User: The target is the C-terminal all-beta domain of an alpha-amylase/branching enzyme family protein from bdelloid rotifers, and the binder is a nanobody, numbered sequentially.

Target: MLDWSKATKYSGILQLYRNLIELRRNKQKNTRGLMGQNIRVFHTNDQTKVIAYHRWMEGGPGDDVIVVANFSTQSFDSYTIGFPNSGTWELRFNSDWKGYCEDFTNKGYSTTAHEGECDGLPCQGNVGLGPYSLIILSQ

Starting nanobody: QVQLQESGGGLVQAGGSLRLSCAASGSISSFNELGWYRQAPGKQRELVAVIMGDLTNYADSVKGRFTISRDNAKNTVYLQMDSLRPEDTAVYYCNADERSPDLKEYWGQGTQVTVSS

Predicted structure:
């Protein structure tokens, strides 16, 4: 017998996977790096359980992709990581988005990176992260 | 101090269309998320549509009939409502979350949509 409360939650999760597939295929033409062979894990923090990595094909706007994953029960309103370029980094995906489920914590946001070396990258910026969540940013 | 002002509500016959607008007093490119909610008399407010970047989602009851969009140059978010039904009758509210570690949230005053049979 179907559990209708789980059916509603599965509908949100199905939309989440569809959005990821669209980003992986670069449907919006702003995440080309997700189809690329280059990857660098530039941030690992055992205390916060946060990992961040950079994917790219050729680099530059619409290609460089930053993925940040939080493997903990804690949320972060402002978590600093390195970025390869300054300027606005738009939130392209948030697994914690309230559009998928109203009770998600919805901590992710678009950010502005500015010059200042961090994580071995030339720029830095702040990100929001919900518990057990992942965000994808690009220019 | 961002203010949201809805417009475009009114009376429309079933099957008709309306386009709601929500003008912001500041740049909407600074908002993390923009959305439309509605509240019918005696019911709880419910999500209608939300947009975050290029991602959109809709309440099941409006999928295929309603479209959310935004125009950053005009600092305006829209809700195109087609194939309207009497059950769409409600006050419609614009909502925005500020791009900020504090995630400050703003609501408009609402605009009435009435769909007659």
């Amino acid at each position: 017998m179907l559990d209708w409360s789980k059916a509603t939650k599965y509908s949100g999760i199905l939309q989440l996977y569809r959005n990821l597939i669209e980003l992986r295929r670069n449907k919006q033409k702003n995440t080309r790096g997700l189809m690329g062979q280059n990857i660098r894990v530039f941030h690992t923090n055992d205390q916060t359980k946060v990992i961040a990595y950079h994917r790219w094909m050729e680099g530059g706007p619409g290609d460089d992709v930053i993925v940040v994953a939080n493997f903990s029960t804690q949320s972060f309103d402002s978590y600093t990581i390195g970025f390869p370029n300054s300027g606005t980094w738009e939130l392209r995906f948030n697994s914690d988005w309230k559009g998928y489920c109203e009770d998600f914590t919805n901590k992710g946001y678009s950010t502005t990176a500015h010059e200042g070396e961090c994580d071995g990258l030339p720029c830095q910026g702040n990100v929001g992260l919900g518990p057990y969540s992942l965000i994808i940013l690009s220019q | 101090q961002v203010q949201l002002q809805e417009s475009g509500g009114g009376l429309v016959q079933a099957g008709g269309s309306l386009r709601l607008s929500c003008a912001a007093s500041g740049s909407i490119s600074s908002f993390n998320e923009l959305g439309w909610y509605r509240q019918a008399p005696g019911k709880q407010r419910e999500l209608v549509a939300v947009i975050m970047g290029d991602l959109t989602n809709y309440a099941d009851s409006v999928k295929g009939r309603f479209t959310i969009s935004r125009d950053n140059a005009k600092n305006t978010v829209y809700l195109q409502m087609d194939s309207l039904r009497p059950e769409d009758t409600a006050v419609y509210y614009c909502n925005a979350d500020e791009r900020s570690p504090d995630l400050k949230e703003y609501w408009g005053q609402g605009t009435q949509v009435t769909v007659s049979s």

How does it sit?

Model: The structures and binding effects here all come from prediction, not measurement. The binder's CDR2 residues Val50, Met52, Leu55 and Asn57 gather around target Trp97, while its Glu33, Asp97 and Glu105 form salt bridges with target Lys98. Binder Asn32, Pro101 and Leu103 lie against target Tyr109, and binder Arg99 pairs with target Glu90.

User: Take each binder mutation against the parent, the best design so far. What does Asp97→His do in CDR3?

Model: Asp97 bridges to target Lys98. Predicted affinity barely moves, so the parent stays. Histidine makes no steady contact, and binder Glu105 loses its bridge too, suggesting these charge pairs add little overall.

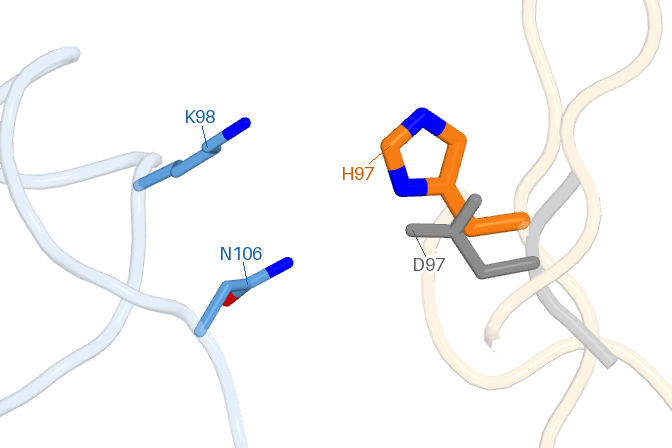
Asp97→His near target Lys98 and Asn106, with the old side chain gray, the new one orange and target residues blue. The close-ups each come from a single predicted structure, whose polar contacts are dashed; the text goes by what most predictions agree on, which may be fewer bonds.

User: And Asp54→Ala in CDR2?

Model: Asp54 rests on target Gln28 and hydrogen-bonds to Asn30. The mutant ranks level with the parent, which is kept. Alanine retains only the Gln28 contact, so the hydrogen bond seems dispensable.

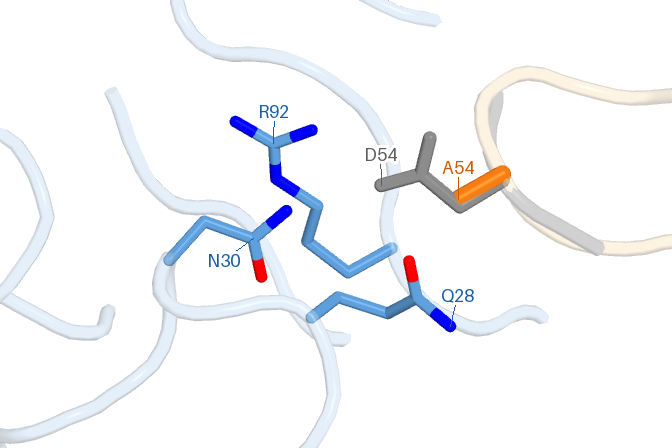
Asp54→Ala with target Gln28, Asn30 and Arg92.

User: What about Asp97→Thr?

Model: This again removes a bridge to target Lys98. Predicted affinity rises sharply, making this the parent. Threonine only grazes Lys98, but binder Tyr37 now hydrogen-bonds to that lysine, and binder Pro101 reaches target Asp77. Since histidine brings no gain, losing the charge is not enough; threonine's compact shape may let Lys98 settle better.

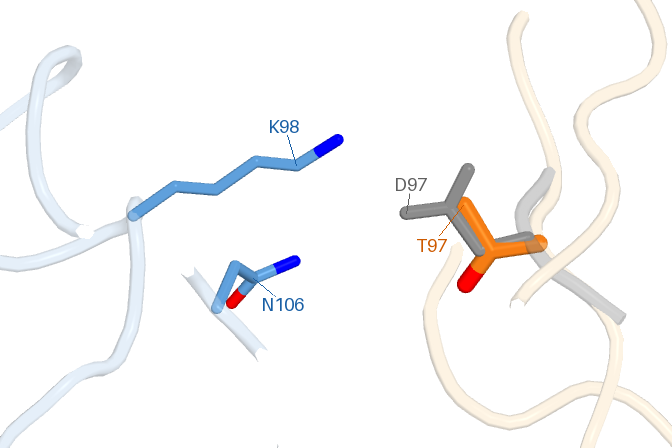
Asp97→Thr beside target Lys98 and Asn106.

User: Asn57→Gly together with Arg99→Tyr?

Model: Asn57 touches target Trp97 and bonds to the Gly99 backbone; Arg99 pairs with target Glu90 and touches Ser110. The predicted effect is negative. Glycine makes little contact, while tyrosine meets target Thr88 and Ser110 and hydrogen-bonds to Glu90. Losing the charge pair may be costly, but either mutation could be responsible.

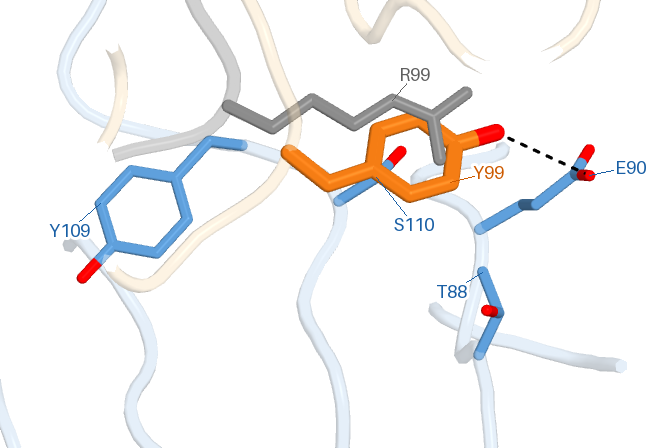
Arg99→Tyr with target Thr88, Glu90, Tyr109 and Ser110.

User: How about Asp54→Asn with Leu103→Arg?

Model: Asp54 contacts target Gln28 and Asn30, and Leu103 lies on target Lys107 and Tyr109. This mutant is far inferior by the score. Asn54 bonds to Gln28. Arg103 bridges to target Asp77 and bonds to the Lys107 backbone, close to that lysine's positive charge. Binder Pro101 loses target Asp77 and Ser78, so CDR3 may be displaced, though neither mutation is isolated.

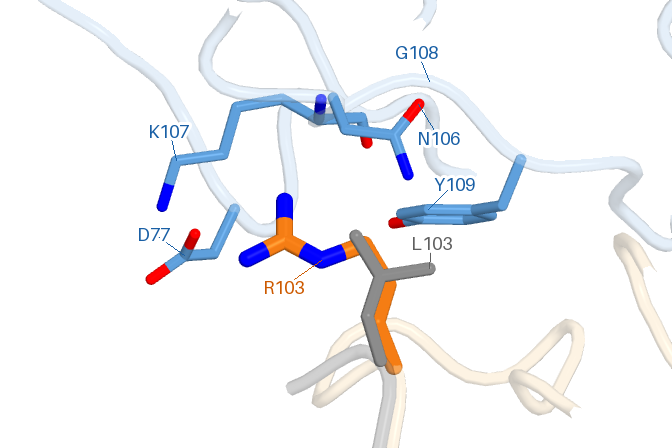
Leu103→Arg with target Asp77, Lys107 and Tyr109.

User: What happens with Asn32→Phe in CDR1?

Model: Asn32 hydrogen-bonds to the backbone of target Gly108 and Ser110 and touches Tyr109. Predicted affinity falls steeply. The ring contacts all three plus Leu91, but cannot make those bonds, probably leaving backbone groups unsatisfied. Binder Pro101 again leaves target Asp77 and Ser78.

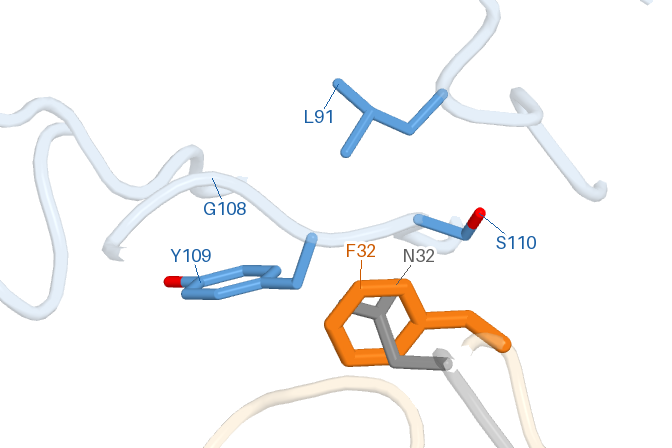
Asn32→Phe against target Leu91, Gly108, Tyr109 and Ser110.

User: And Pro101→Arg?

Model: Pro101 sits against target Asp77, Ser78 and Tyr109. The mutant ranks much lower. Arginine loses Ser78 and forms no salt bridge with Asp77. Proline's rigid ring likely shapes CDR3 for this surface.

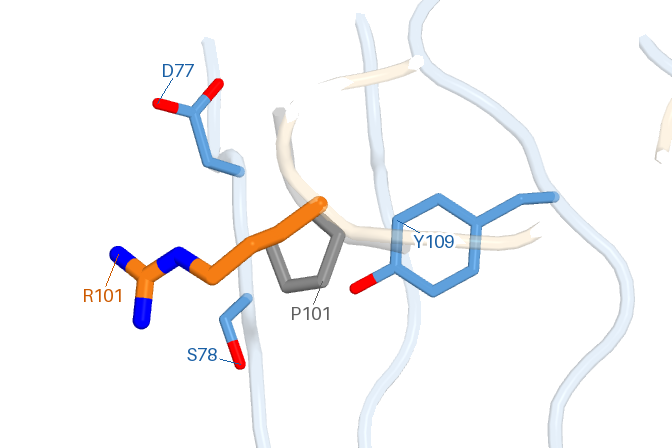
Pro101→Arg near target Asp77, Ser78 and Tyr109.

User: Asn57→Trp?

Model: Asn57 lies against target Trp97 and Gly99, bonding to the latter's backbone. The predicted effect is strongly negative. The tryptophan cannot be placed reliably, so its contacts are unknown; it may simply be too bulky.

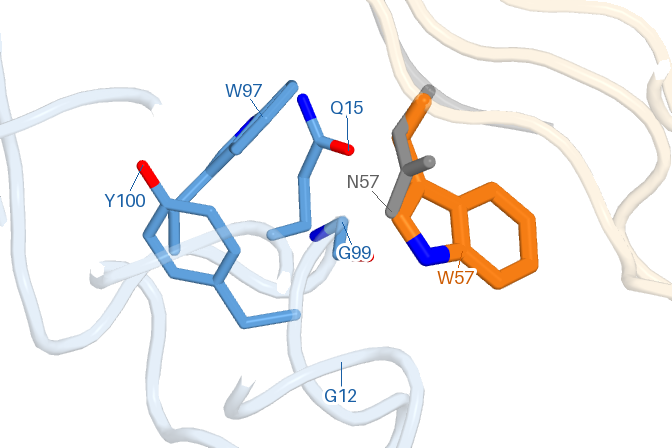
Asn57→Trp with target Gln15, Trp97, Gly99 and Tyr100.

User: What of Thr97→Pro plus Ser100→Phe?

Model: Thr97 just brushes target Lys98, as Ser100 does target Tyr109. Predicted affinity drops a long way. Proline makes little contact, and phenylalanine covers target Ser78, Tyr109 and Asn126. Binder Asn32 loses its bonds to target Gly108 and Ser110, so one or both mutations may disturb the neighboring loop.

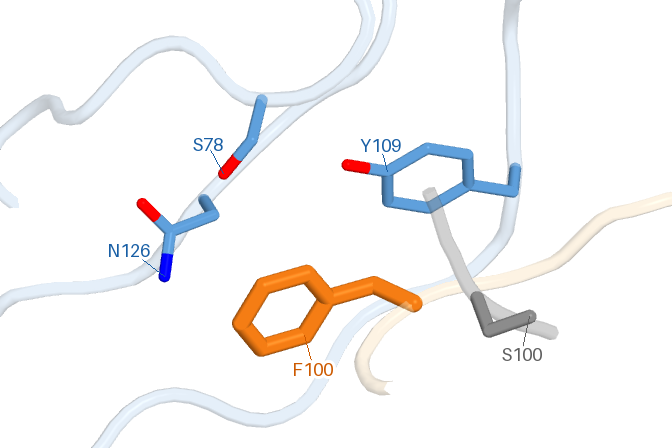
Ser100→Phe with target Ser78, Tyr109 and Asn126.

User: Does Glu33→Asp in CDR1 matter?

Model: Glu33 hydrogen-bonds to target Trp97 and Asn106 and bridges to Lys98. The mutant is superior by the score and becomes the parent. Aspartate keeps both hydrogen bonds and touches Lys98 without the bridge. Binder Asn95 gains a bond to Lys98, and binder Met52 meets target Phe93. The shorter side chain plausibly allows a closer fit.

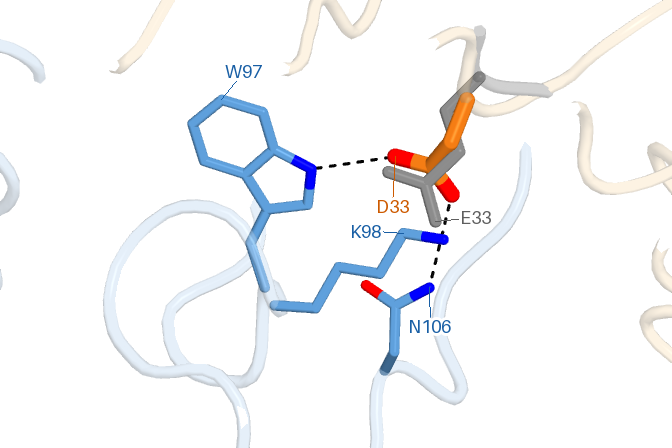
Glu33→Asp among target Trp97, Lys98 and Asn106.

User: And Asn57→Gly combined with Leu103→Arg?

Model: Asn57 contacts target Trp97 and Gly99; Leu103 contacts target Lys107 and Tyr109. Predicted affinity rises, and both mutations carry forward. Glycine hardly touches the target, but binder Leu47 reaches target Lys98. Arg103 now bonds to the backbone of target Thr105 and Asn106 and lies along Tyr109, perhaps offsetting repulsion from Lys107. Each mutation earlier appeared in a lower-ranking pair, so context seems to matter, and neither earns sole credit.

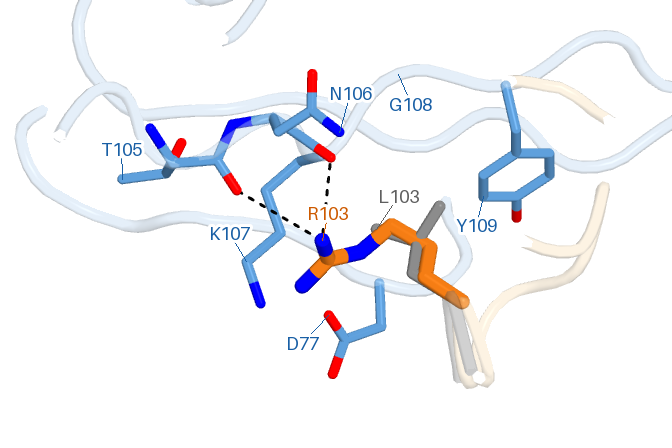
Leu103→Arg alongside target Thr105, Asn106, Lys107 and Tyr109.

User: Gly57→Arg with Thr97→Asn?

Model: Gly57 skims target Trp97 and Gly99, and Thr97 skims target Lys98. The pair ranks far lower. Arginine bonds to target Ser11 and the Gly99 and Tyr100 backbone, and asparagine bonds to Lys98. However, binder Asp33, Tyr37 and Leu47 all lose contacts with Lys98, which may outweigh the new bonds.

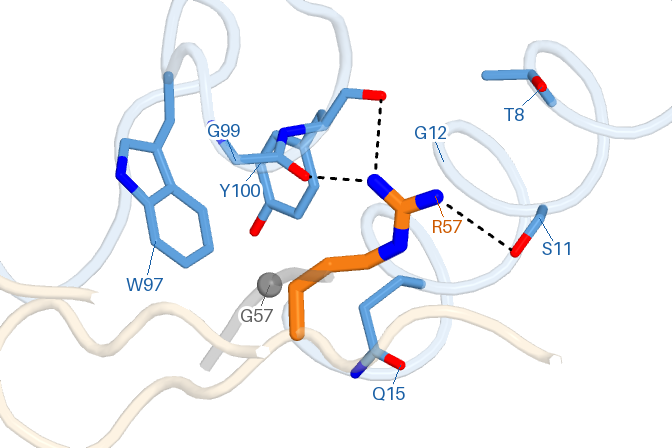
Gly57→Arg with target Ser11, Gln15, Trp97, Gly99 and Tyr100.

User: How do Asn32→Arg and Arg99→Met fare?

Model: Asn32 bonds to the backbone of target Gly108 and Ser110, and Arg99 pairs with target Glu90. The mutant is markedly inferior by the score. Arg32 bonds to the Asn106 and Gly108 backbone, dropping Ser110, while methionine only touches Ser110. Two polar anchors are altered, and either could explain the decline.

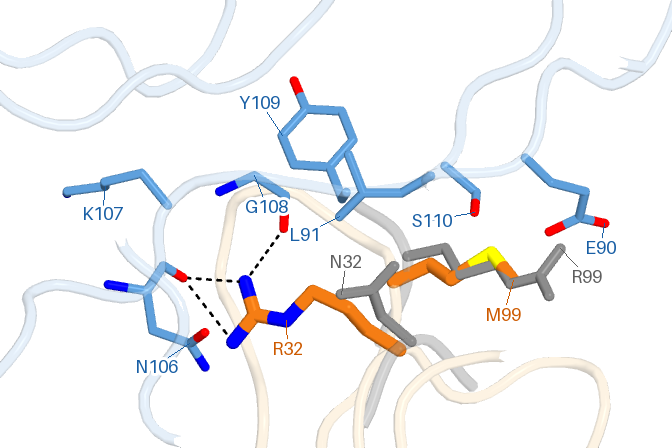
Asn32→Arg and Arg99→Met with target Glu90, Asn106, Gly108 and Ser110.

User: What about Tyr58→Leu?

Model: Tyr58 has only a glancing contact with target Gly99. The predicted effect is neutral, and the parent stands. Leucine is equally peripheral, which probably explains the tolerance, although binder Arg103 loses some contact with target Thr105 and Asn106.

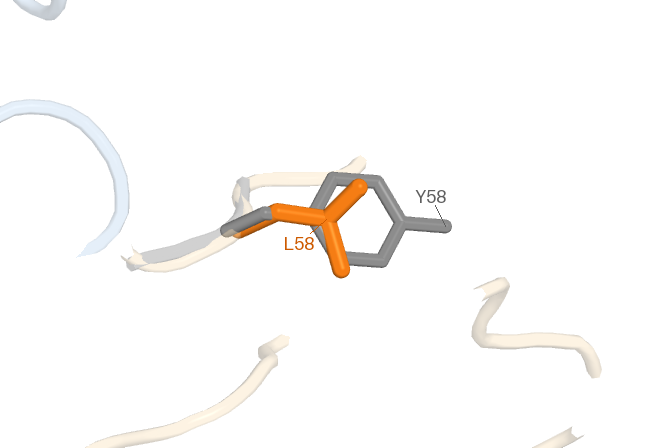
Tyr58→Leu, with no target residue near enough to draw.

User: Ser100→Met and Pro101→Leu?

Model: Ser100 grazes target Tyr109, while Pro101 fits against target Asp77, Ser78 and Tyr109. Predicted affinity falls substantially. Methionine finds no stable partner, leucine loses Tyr109, and binder Arg103 loses its bond to target Thr105. A loop loosened without proline would fit this, though methionine may contribute.

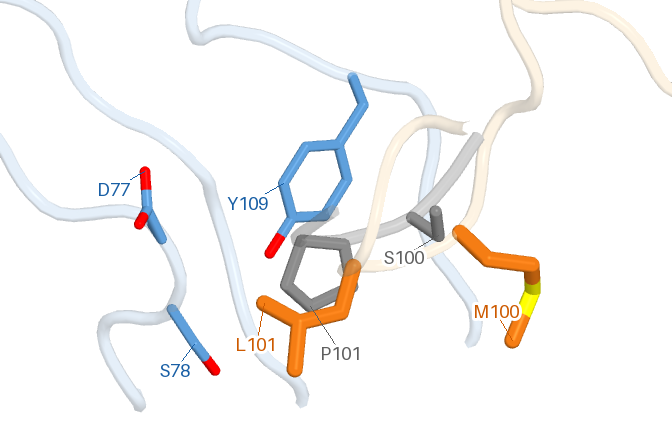
Pro101→Leu and Ser100→Met near target Asp77, Ser78 and Tyr109.

User: And Ile51→Tyr with Pro101→Tyr?

Model: Ile51 scarcely meets target Trp97, and Pro101 touches target Asp77, Ser78 and Tyr109. The mutant ranks lower. Both tyrosines keep their predecessors' partners, so direct contacts explain little. Binder Arg103 again loses its bond to target Thr105, possibly reflecting an altered loop.

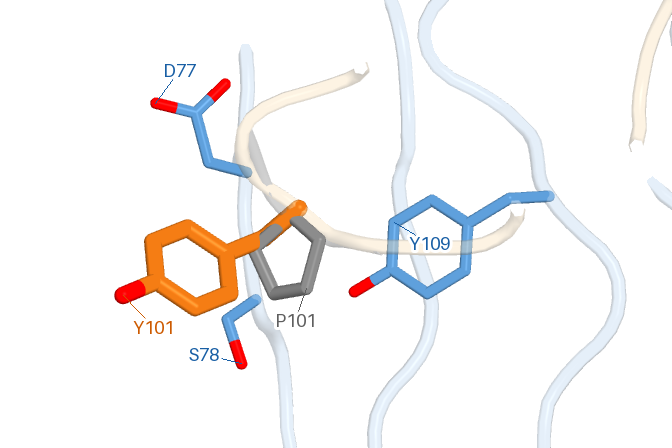
Pro101→Tyr with target Asp77, Ser78 and Tyr109.

User: Which design comes out best?

Model: The one carrying Glu33→Asp, Asn57→Gly, Asp97→Thr and Leu103→Arg. It ranks far higher than the start, with a confidently predicted interface.

Its sequence: QVQLQESGGGLVQAGGSLRLSCAASGSISSFNDLGWYRQAPGKQRELVAVIMGDLTGYADSVKGRFTISRDNAKNTVYLQMDSLRPEDTAVYYCNATERSPDRKEYWGQGTQVTVSS

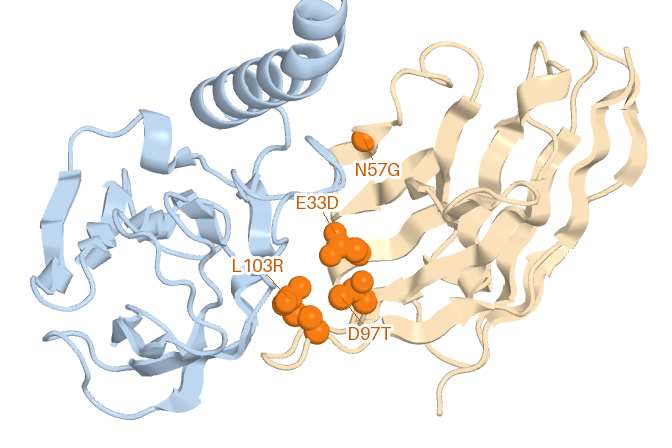
The whole final complex, target pale blue and binder pale orange, with side chains that differ from the start as orange spheres.

User: What does this target want from a binder?

Model: The predictions favor a close fit around target Trp97 and Lys98. Binder Val50, Met52 and Leu55 give Trp97 hydrophobic cover, and a short acid at 33 hydrogen-bonds to it and to target Asn106. Lys98 appears better served by a compact threonine at 97, with bonds from binder Tyr37 and Asn95, than by a cluster of salt bridges.

Around target Tyr109, they favor asparagine at 32 for backbone bonds and proline at 101 for shape. Arginine at 99, facing target Glu90, looks worth keeping, though it changes only in double mutants. Glycine at 57 and arginine at 103 are supported as a pair, while 54 tolerates alanine and 58 leucine.

They disfavor bulky side chains at 32 and 57, replacing Pro101, and new contacts that come at the expense of those around target Lys98 or along the target's Gly108–Ser110 backbone.